The binder covers a mostly helical surface of human PHLPP2 (PH domain leucine-rich repeat-containing protein phosphatase 2), where aliphatic side chains lie among polar and charged ones, and nearby loops add a tyrosine, a proline and a lysine. Every structure and binding effect described here is computed, with no measurement behind it.

Target sequence: SHGLAEMAGQRNKLCVSALAMDSFAEGVGAVYGMFDGDRNEELPRLLQCTMADVLLEEVQQSTNDTVFMANTFLVSHRKLGMAGQKLGSSALLCYIRPDTADPASSFSLTVANVGTCQAVLCRGGKPVPLSKVFSLEQDPEEAQRVKDQKAIITEDNKVNGVTCCTRMLGCTYLYPWILPKPHISSTPLTIQDELLILGNKALWEHLSYTEAVNAVRHVQDPLAAAKKLCTLAQSYGCQDNVGAMVVYL

Starting nanobody (VHH): EVQLVESGGGLVKPGGSLRLSCAASGFTFSSYDAAWFRQAPGKEREFVSAIRSGGDETYADSVKGRFTISRDNAKNSLYLQMNSLRAEDTAVYYCAADELELADQFMEKYEVWGQGTLVTVSS

Modelled complex:
């Protein structure tokens, strides 16, 4: 089961969207996603409406989680067409399915992301980050890649003065500096795995991973848990769009 | 140092042939998918042909039957044989490689790129 909360804060638009399917691919698996367009609502809504269908097609083409997740991001990026020329979106996608090594007794979780939405697994009461923050400030290798490709990094730490985010779906006019190829990680799930938290950039700017896990670990209603995370971020001064999803495992 | 270096470009008349080469170094080329892309002046970079590590080949519709991709893993080299060249084949041709078996035609798949070699097809 899952709970989702999205709050506009002080902004007049909600540019965060989410995808949640507790039963996906004829009930075999589950899909959860979060998308953040920063100042545009168009791309997160397009991704919300299309990425699950793209993933469904890709899982039929490959049994390798890295391959079908990466292809899902690349195909979704291309399907944005003209809408994705100057607009971009962070994308985070989590896929749970029976583990191919032992499908009768265990599940696996594969997380893929571009941008700054993050997924955190609560394992034995401790946070396990499963995604990568694609920003100039937090990823020196990405910063070096962008510099090696002759991008201008402005004094406000933005690629060509546009964005601090080095990977996203869309923003095709900034290729090859801004790339859609995701970070992907997989882990088998065990009884120690209690819940999964998805959050946009605004959430994680205000809550540490440990703080988020501790805040929701013993909350029985996942909707209440997601609302608690967003309300905490706002109480700490968040004025931006904030979104949180809590998935009980 | 991971590197791809193209060679073999030049000026050729319509109907002529050229063979492009791409030398790979700094990685295990035999385990990578490899591809050729091209970019004409004022246009976006476009897919030409790919060859997977396992040998499967794909071609853009505009070059099928005229271009042949091949690889020599012992020499860490990728090749493109271009026959029946046309004026619209004029472009800078780029060699690209990636270790994941992703959709071949998307330039965003490829992490390793060469600097390109110019092919001009002109009377």
């Amino acid at each position: 089961s899952h709970g989702l909360a999205e709050m506009a804060g002080q902004r007049n638009k909600l540019c965060v969207s989410a995808l949640a399917m507790d039963s996906f691919a004829e009930g075999v698996g589950a899909v959860y996603g979060m998308f953040d367009g920063d100042r545009n609502e168009e791309l997160p809504r397009l991704l919300q409406c299309t990425m699950a269908d793209v993933l469904l097609e890709e899982v039929q083409q490959s049994t390798n989680d890295t391959v079908f997740m990466a292809n899902t991001f690349l195909v979704s990026h291309r399907k944005l067409g003209m809408a994705g020329q100057k607009l971009g979106s962070s994308a985070l996608l989590c896929y749970i399915r029976p583990d191919t090594a032992d499908p009768a007794s265990s599940f696996s979780l594969t997380v893929a992301n571009v941008g700054t939405c993050q997924a955190v697994l609560c394992r034995g009461g401790k946070p396990v980050p499963l995604s990568k923050v694609f920003s100039l400030e937090q990823d020196p290798e990405e910063a070096q890649r962008v510099k090696d490709q002759k991008a201008i990094i402005t004094e406000d730490n933005k690629v060509n003065g546009v964005t601090c985010c080095t990977r996203m779906l869309g923003c095709t006019y900034l290729y090859p500096w801004i790339l859609p190829k995701p970070h992907i990680s997989s882990t088998p799930l065990t009884i120690q795995d209690e819940l999964l938290i998805l959050g946009n950039k605004a959430l994680w700017e205000h809550l540490s991973y440990t703080e988020a896990v501790n805040a929701v670990r013993h909350v029985q209603d996942p909707l209440a848990a997601a609302k608690k995370l967003c309300t905490l971020a706002q109480s700490y001064g968040c004025q931006d769009n904030v979104g949180a999803m809590v998935v009980y495992l | 140092e991971v590197q791809l270096v193209e060679s073999g470009g030049g000026l050729v008349k319509p109907g002529g042939s050229l063979r492009l080469s791409c030398a790979a170094s700094g990685f295990t080329f035999s385990s990578y998918d490899a591809a050729w892309f091209r970019q004409a002046p004022g246009k976006e970079r476009e897919f030409v042909s790919a060859i997977r590590s396992g040998g499967d080949e794909t071609y853009a519709d505009s070059v099928k039957g005229r271009f042949t991709i091949s690889r020599d893993n012992a020499k860490n080299s990728l090749y493109l044989q271009m026959n029946s060249l046309r004026a619209e084949d004029t472009a800078v041709y780029y060699c690209a490689a990636d270790e994941l078996e992703l959709a071949d035609q998307f330039m965003e798949k490829y992490e390793v790129w060469g600097q390109g070699t110019l092919v001009t097809v002109s009377s």

Numbering is sequential along each chain and follows no antibody scheme. The nanobody makes its contacts through CDR3, where all the replacements below sit. Its Leu100, Leu102, Ala103 and Phe106 meet the helical surface, Met107 and Glu108 reach the target's loops, and Asp98, Lys109 and Glu111 gather around target Lys181. Each mutant is built on the running best and compared with it.

## Mutant 1: M107L

With M107L, predicted binding comes out about equal to that of the starting design. Binder Met107 rests against target Tyr175, which the shorter, branched leucine only grazes. Meanwhile, binder Glu108 picks up a hydrogen bond and packing with target His77, so the loss and gain may cancel. Methionine stays.

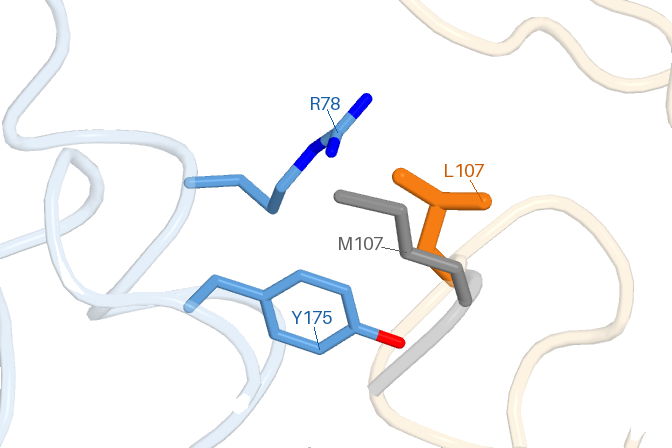
M107L beside target Arg78 and Tyr175, with the old side chain in gray, the new one in orange and target residues in blue. The close-ups each come from a single predicted structure, whose polar contacts are dashed; the description keeps to bonds found in a majority of the models.

## Mutant 2: E111S

With E111S applied, binding is predicted to be greatly reduced. Binder Glu111 lies against target Lys181 and forms a salt bridge with it, whereas the serine mutant cannot be placed reliably on the target. Serine is short and uncharged, so losing the charge pair is the likely cause. The replacement is dropped.

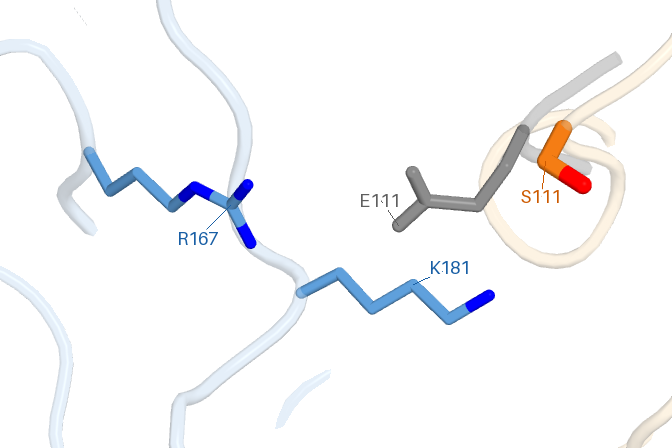
E111S, shown with target Arg167 and Lys181.

## Mutant 3: D98E

Checked in silico, D98E looks like a downgrade. Both aspartate and glutamate form a salt bridge to target Lys181, but with the longer acid, binder Ala103 loses its backbone hydrogen bond to target Asn71, and binder Phe106 comes away from target Leu74 and Val75. Accommodating the extra methylene probably shifts the rest of CDR3. Asp98 stays.

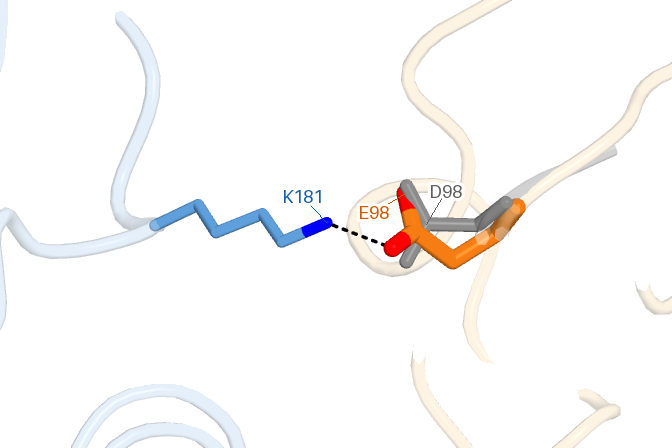
D98E next to target Lys181.

## Mutant 4: E111D

Applied to this binder, E111D is predicted to be slightly beneficial for binding. Aspartate retains the salt bridge to target Lys181, though in this model it lacks glutamate's packing against that residue. Together with the serine result, this suggests that charge is what matters, and a shorter acid may give up less flexibility when it pairs. This mutant becomes the running best.

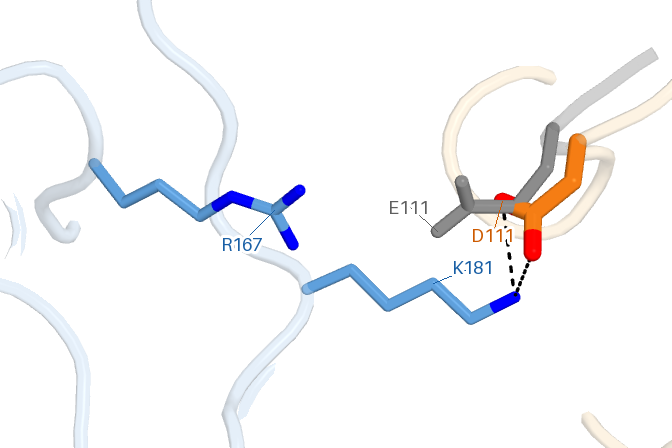
E111D with target Arg167 and Lys181.

## Mutant 5: D98E on the Asp111 background

Introduce D98E now and what you get is a steep decline in predicted binding. Binder Asp98 pairs with target Lys181 in the running best, but the glutamate version yields no trustworthy bound arrangement. There are no new contacts to interpret, although both backgrounds suggest that length matters here even when charge is conserved. Asp98 is kept again.

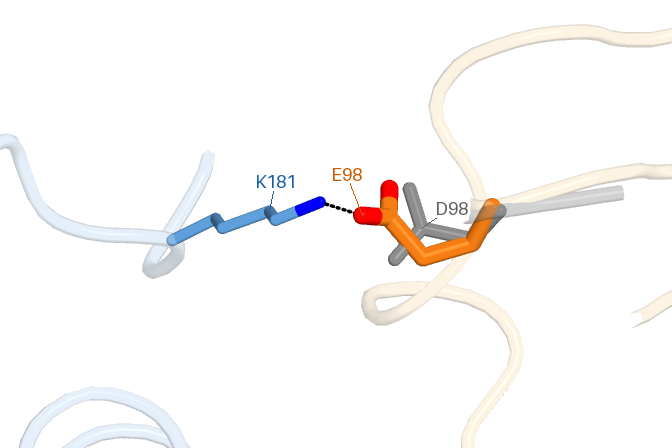
D98E in the Asp111 binder, beside target Lys181.

## Mutant 6: E108Q

With E108Q, computed binding comes out far weaker than for the running best. Binder Glu108 forms a salt bridge with target Arg78 and leans on target Tyr175 and Pro180. Glutamine has nearly the same shape without the charge, and with it the binder's placement becomes uncertain. That points to the salt bridge as an anchor, and Glu108 stays.

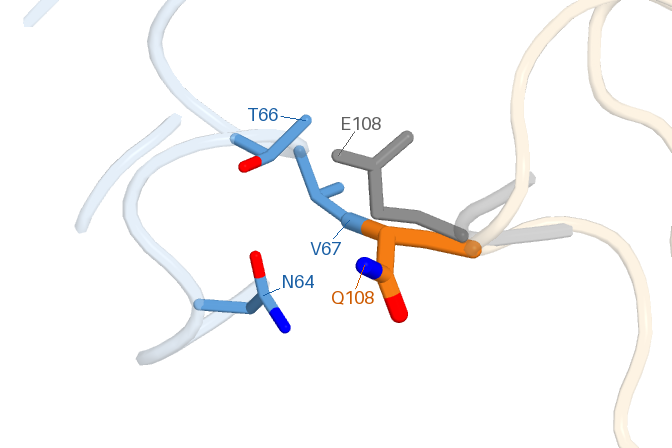
E108Q, with the old binder overlaid on the new pose and target Asn64, Thr66 and Val67 drawn.

## Mutant 7: K109G

With K109G applied, binding is expected to be roughly maintained. Binder residue 109 hydrogen-bonds to target Lys181 through its backbone, which glycine does too, so the lysine side chain appears dispensable. Elsewhere, binder Leu102 loses contact with target Ala70. The running best is unchanged.

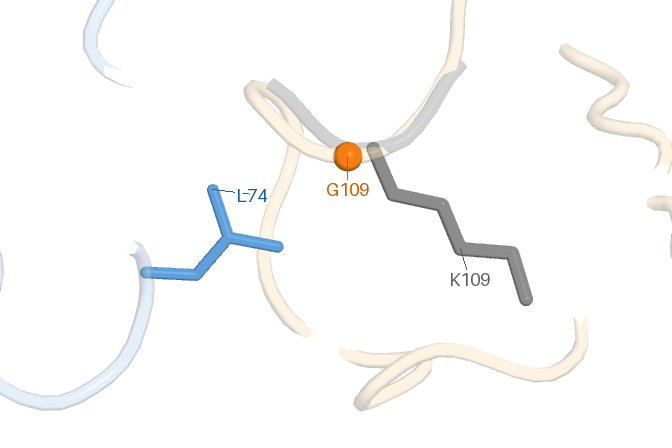
K109G, shown with target Leu74.

## Mutant 8: K109A

In silico, K109A looks like a major upgrade. The backbone hydrogen bond to target Lys181 is present before and after, so the contacts do not explain the gain. One possibility is that removing a positive charge near that lysine helps, while glycine offsets the benefit by making the loop too flexible. Ala109 joins Asp111 in the running best.

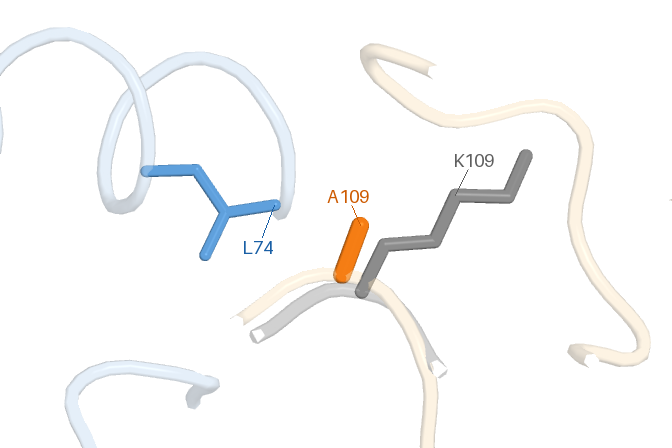
K109A, shown with target Leu74.

## Mutant 9: A103S

A103S is predicted to be neutral for binding the target. Serine preserves alanine's backbone hydrogen bond to target Asn71 and adds a side-chain hydrogen bond to the same residue. A hydroxyl must trade away bonds with water to do this, which may leave little net gain. Serine is not carried forward.

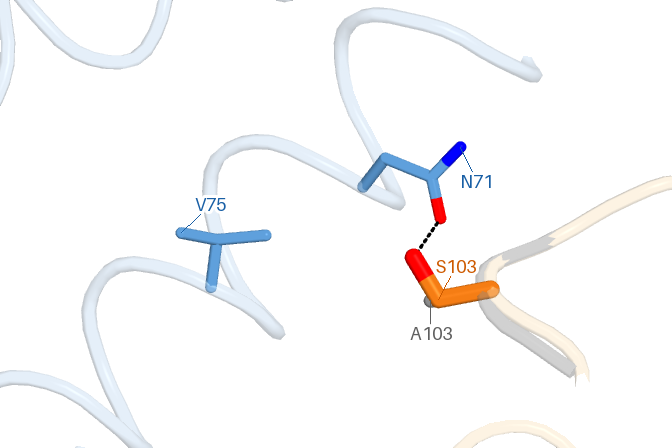
A103S beside target Asn71 and Val75.

## Mutant 10: A109Q

Introduce A109Q and you get a large drop in modelled binding. Alanine makes the backbone hydrogen bond to target Lys181, while the glutamine mutant has no dependable docked structure to inspect. Since glutamine is neutral, charge removal alone cannot account for alanine's advantage over lysine, and small size probably matters too. Ala109 stays.

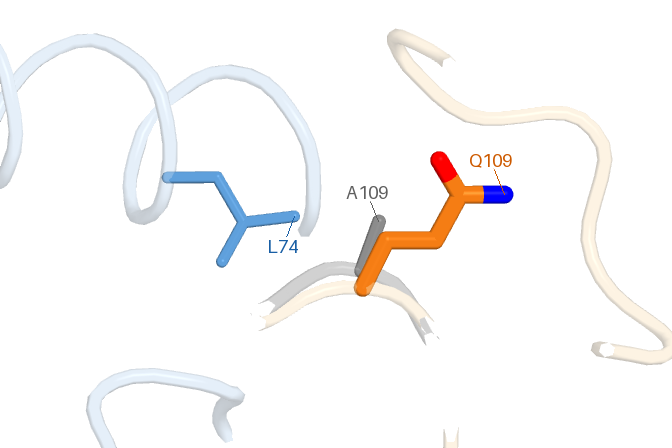
A109Q, shown with target Leu74.

## Mutant 11: A103F

With A103F, predicted binding comes out level with the running best. The backbone hydrogen bond to target Asn71 persists, and the ring adds packing against target Glu58, Asn71 and Val75. Covering polar groups with a ring that cannot satisfy their hydrogen bonding may cost as much as the packing earns. Phenylalanine is not adopted.

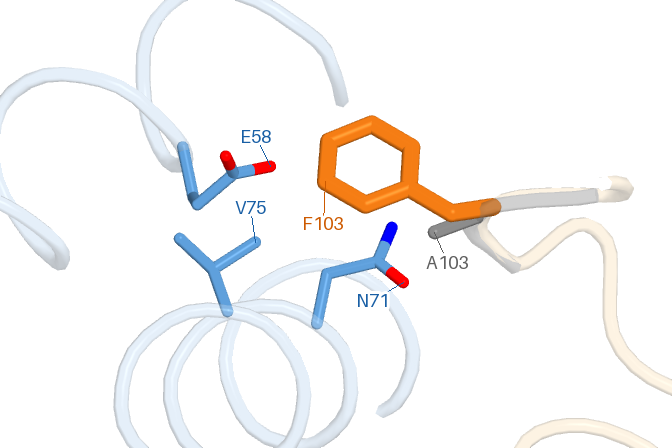
A103F among target Glu58, Asn71 and Val75.

## Mutant 12: A103H

With A103H applied, binding is expected to be enhanced. Histidine keeps the backbone bond to target Asn71, lies against that residue and target Glu58, and hydrogen-bonds to Glu58. The gain comes even though binder Leu102 loses contact with target Leu74. Serine offers polarity without reach and phenylalanine reach without polarity, so histidine plausibly benefits from having both. His103 enters the running best.

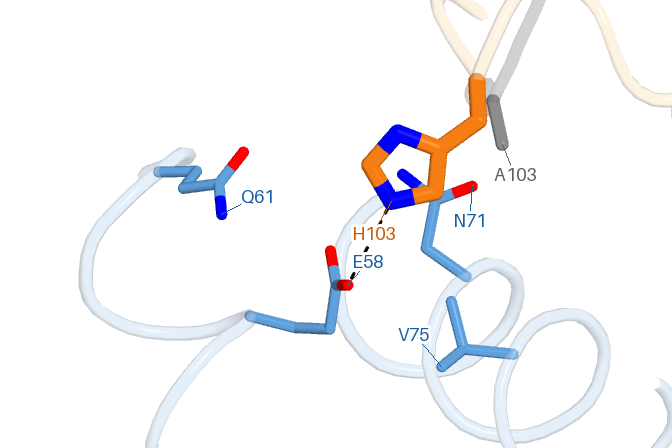
A103H among target Glu58, Gln61, Asn71 and Val75.

## Mutant 13: E108V

Checked computationally, E108V looks like a step down. Valine still touches target Tyr175 and Pro180 and adds target Leu74, which binder Leu102 also regains, but the salt bridge to target Arg78 is gone. Extra hydrophobic contact apparently cannot replace the charge pair, in line with the glutamine result. Glu108 is retained.

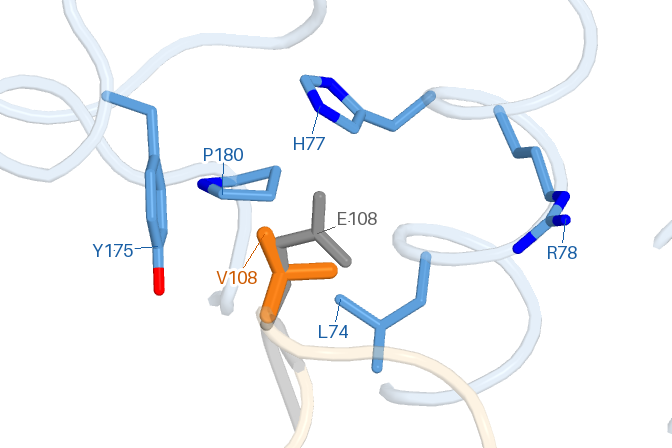
E108V with target Leu74, His77, Arg78, Tyr175 and Pro180.

## Mutant 14: F106W

Applied to this binder, F106W is predicted to be detrimental to binding. Either ring sits against target Leu74, Val75 and Arg78, but the neighbours rearrange. Binder Leu102 regains target Leu74, and binder His103 swaps its packing against target Glu58 for Val75. The bulkier indole may nudge the histidine out of its preferred position, though the contacts do not settle this. Phe106 stays.

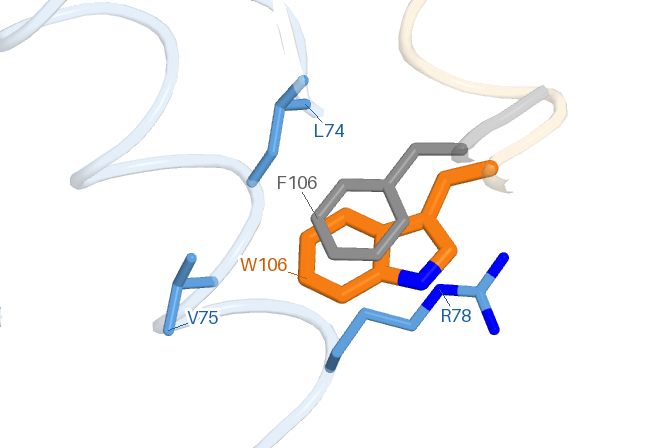
F106W against target Leu74, Val75 and Arg78.

## What this target wants

The best design of the series is E111D+K109A+A103H. It is predicted to bind far better than the start, and its interface is modelled with confidence.

Final sequence: EVQLVESGGGLVKPGGSLRLSCAASGFTFSSYDAAWFRQAPGKEREFVSAIRSGGDETYADSVKGRFTISRDNAKNSLYLQMNSLRAEDTAVYYCAADELELHDQFMEAYDVWGQGTLVTVSS

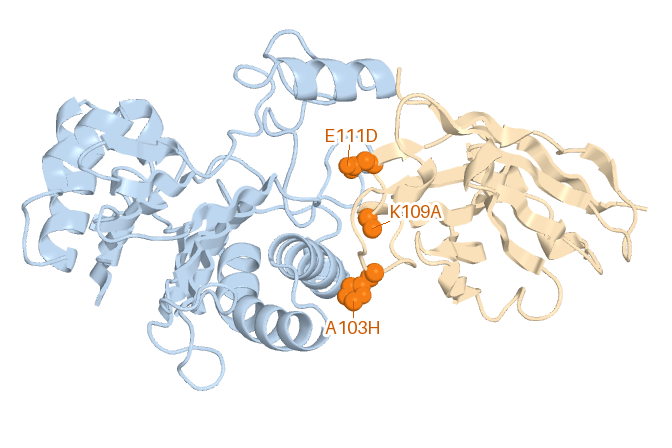
The whole final complex, with the target in pale blue, the binder in pale orange and side chains that differ from the start as orange spheres.

The predictions favor acids facing the target's basic residues: binder Asp98 and Asp111 at target Lys181, and binder Glu108 at target Arg78. The preference for the shorter acid is clear at 98 and slight at 111. They also favor alanine at binder position 109, where the backbone makes the contact, and histidine at 103, a polar ring that reaches target Glu58.

In the final model, binder Leu100 covers target Thr66, and binder Leu102 covers target Val67, Ala70 and Asn71, though neither leucine is varied here. Phenylalanine suits binder position 106, while 107 accepts methionine or leucine.

The predictions argue against neutral residues at binder positions 108 and 111, a longer acid at 98, long side chains or glycine at 109, and tryptophan at 106. Added contacts alone are no guarantee of better predicted binding, especially when they come at the cost of a salt bridge.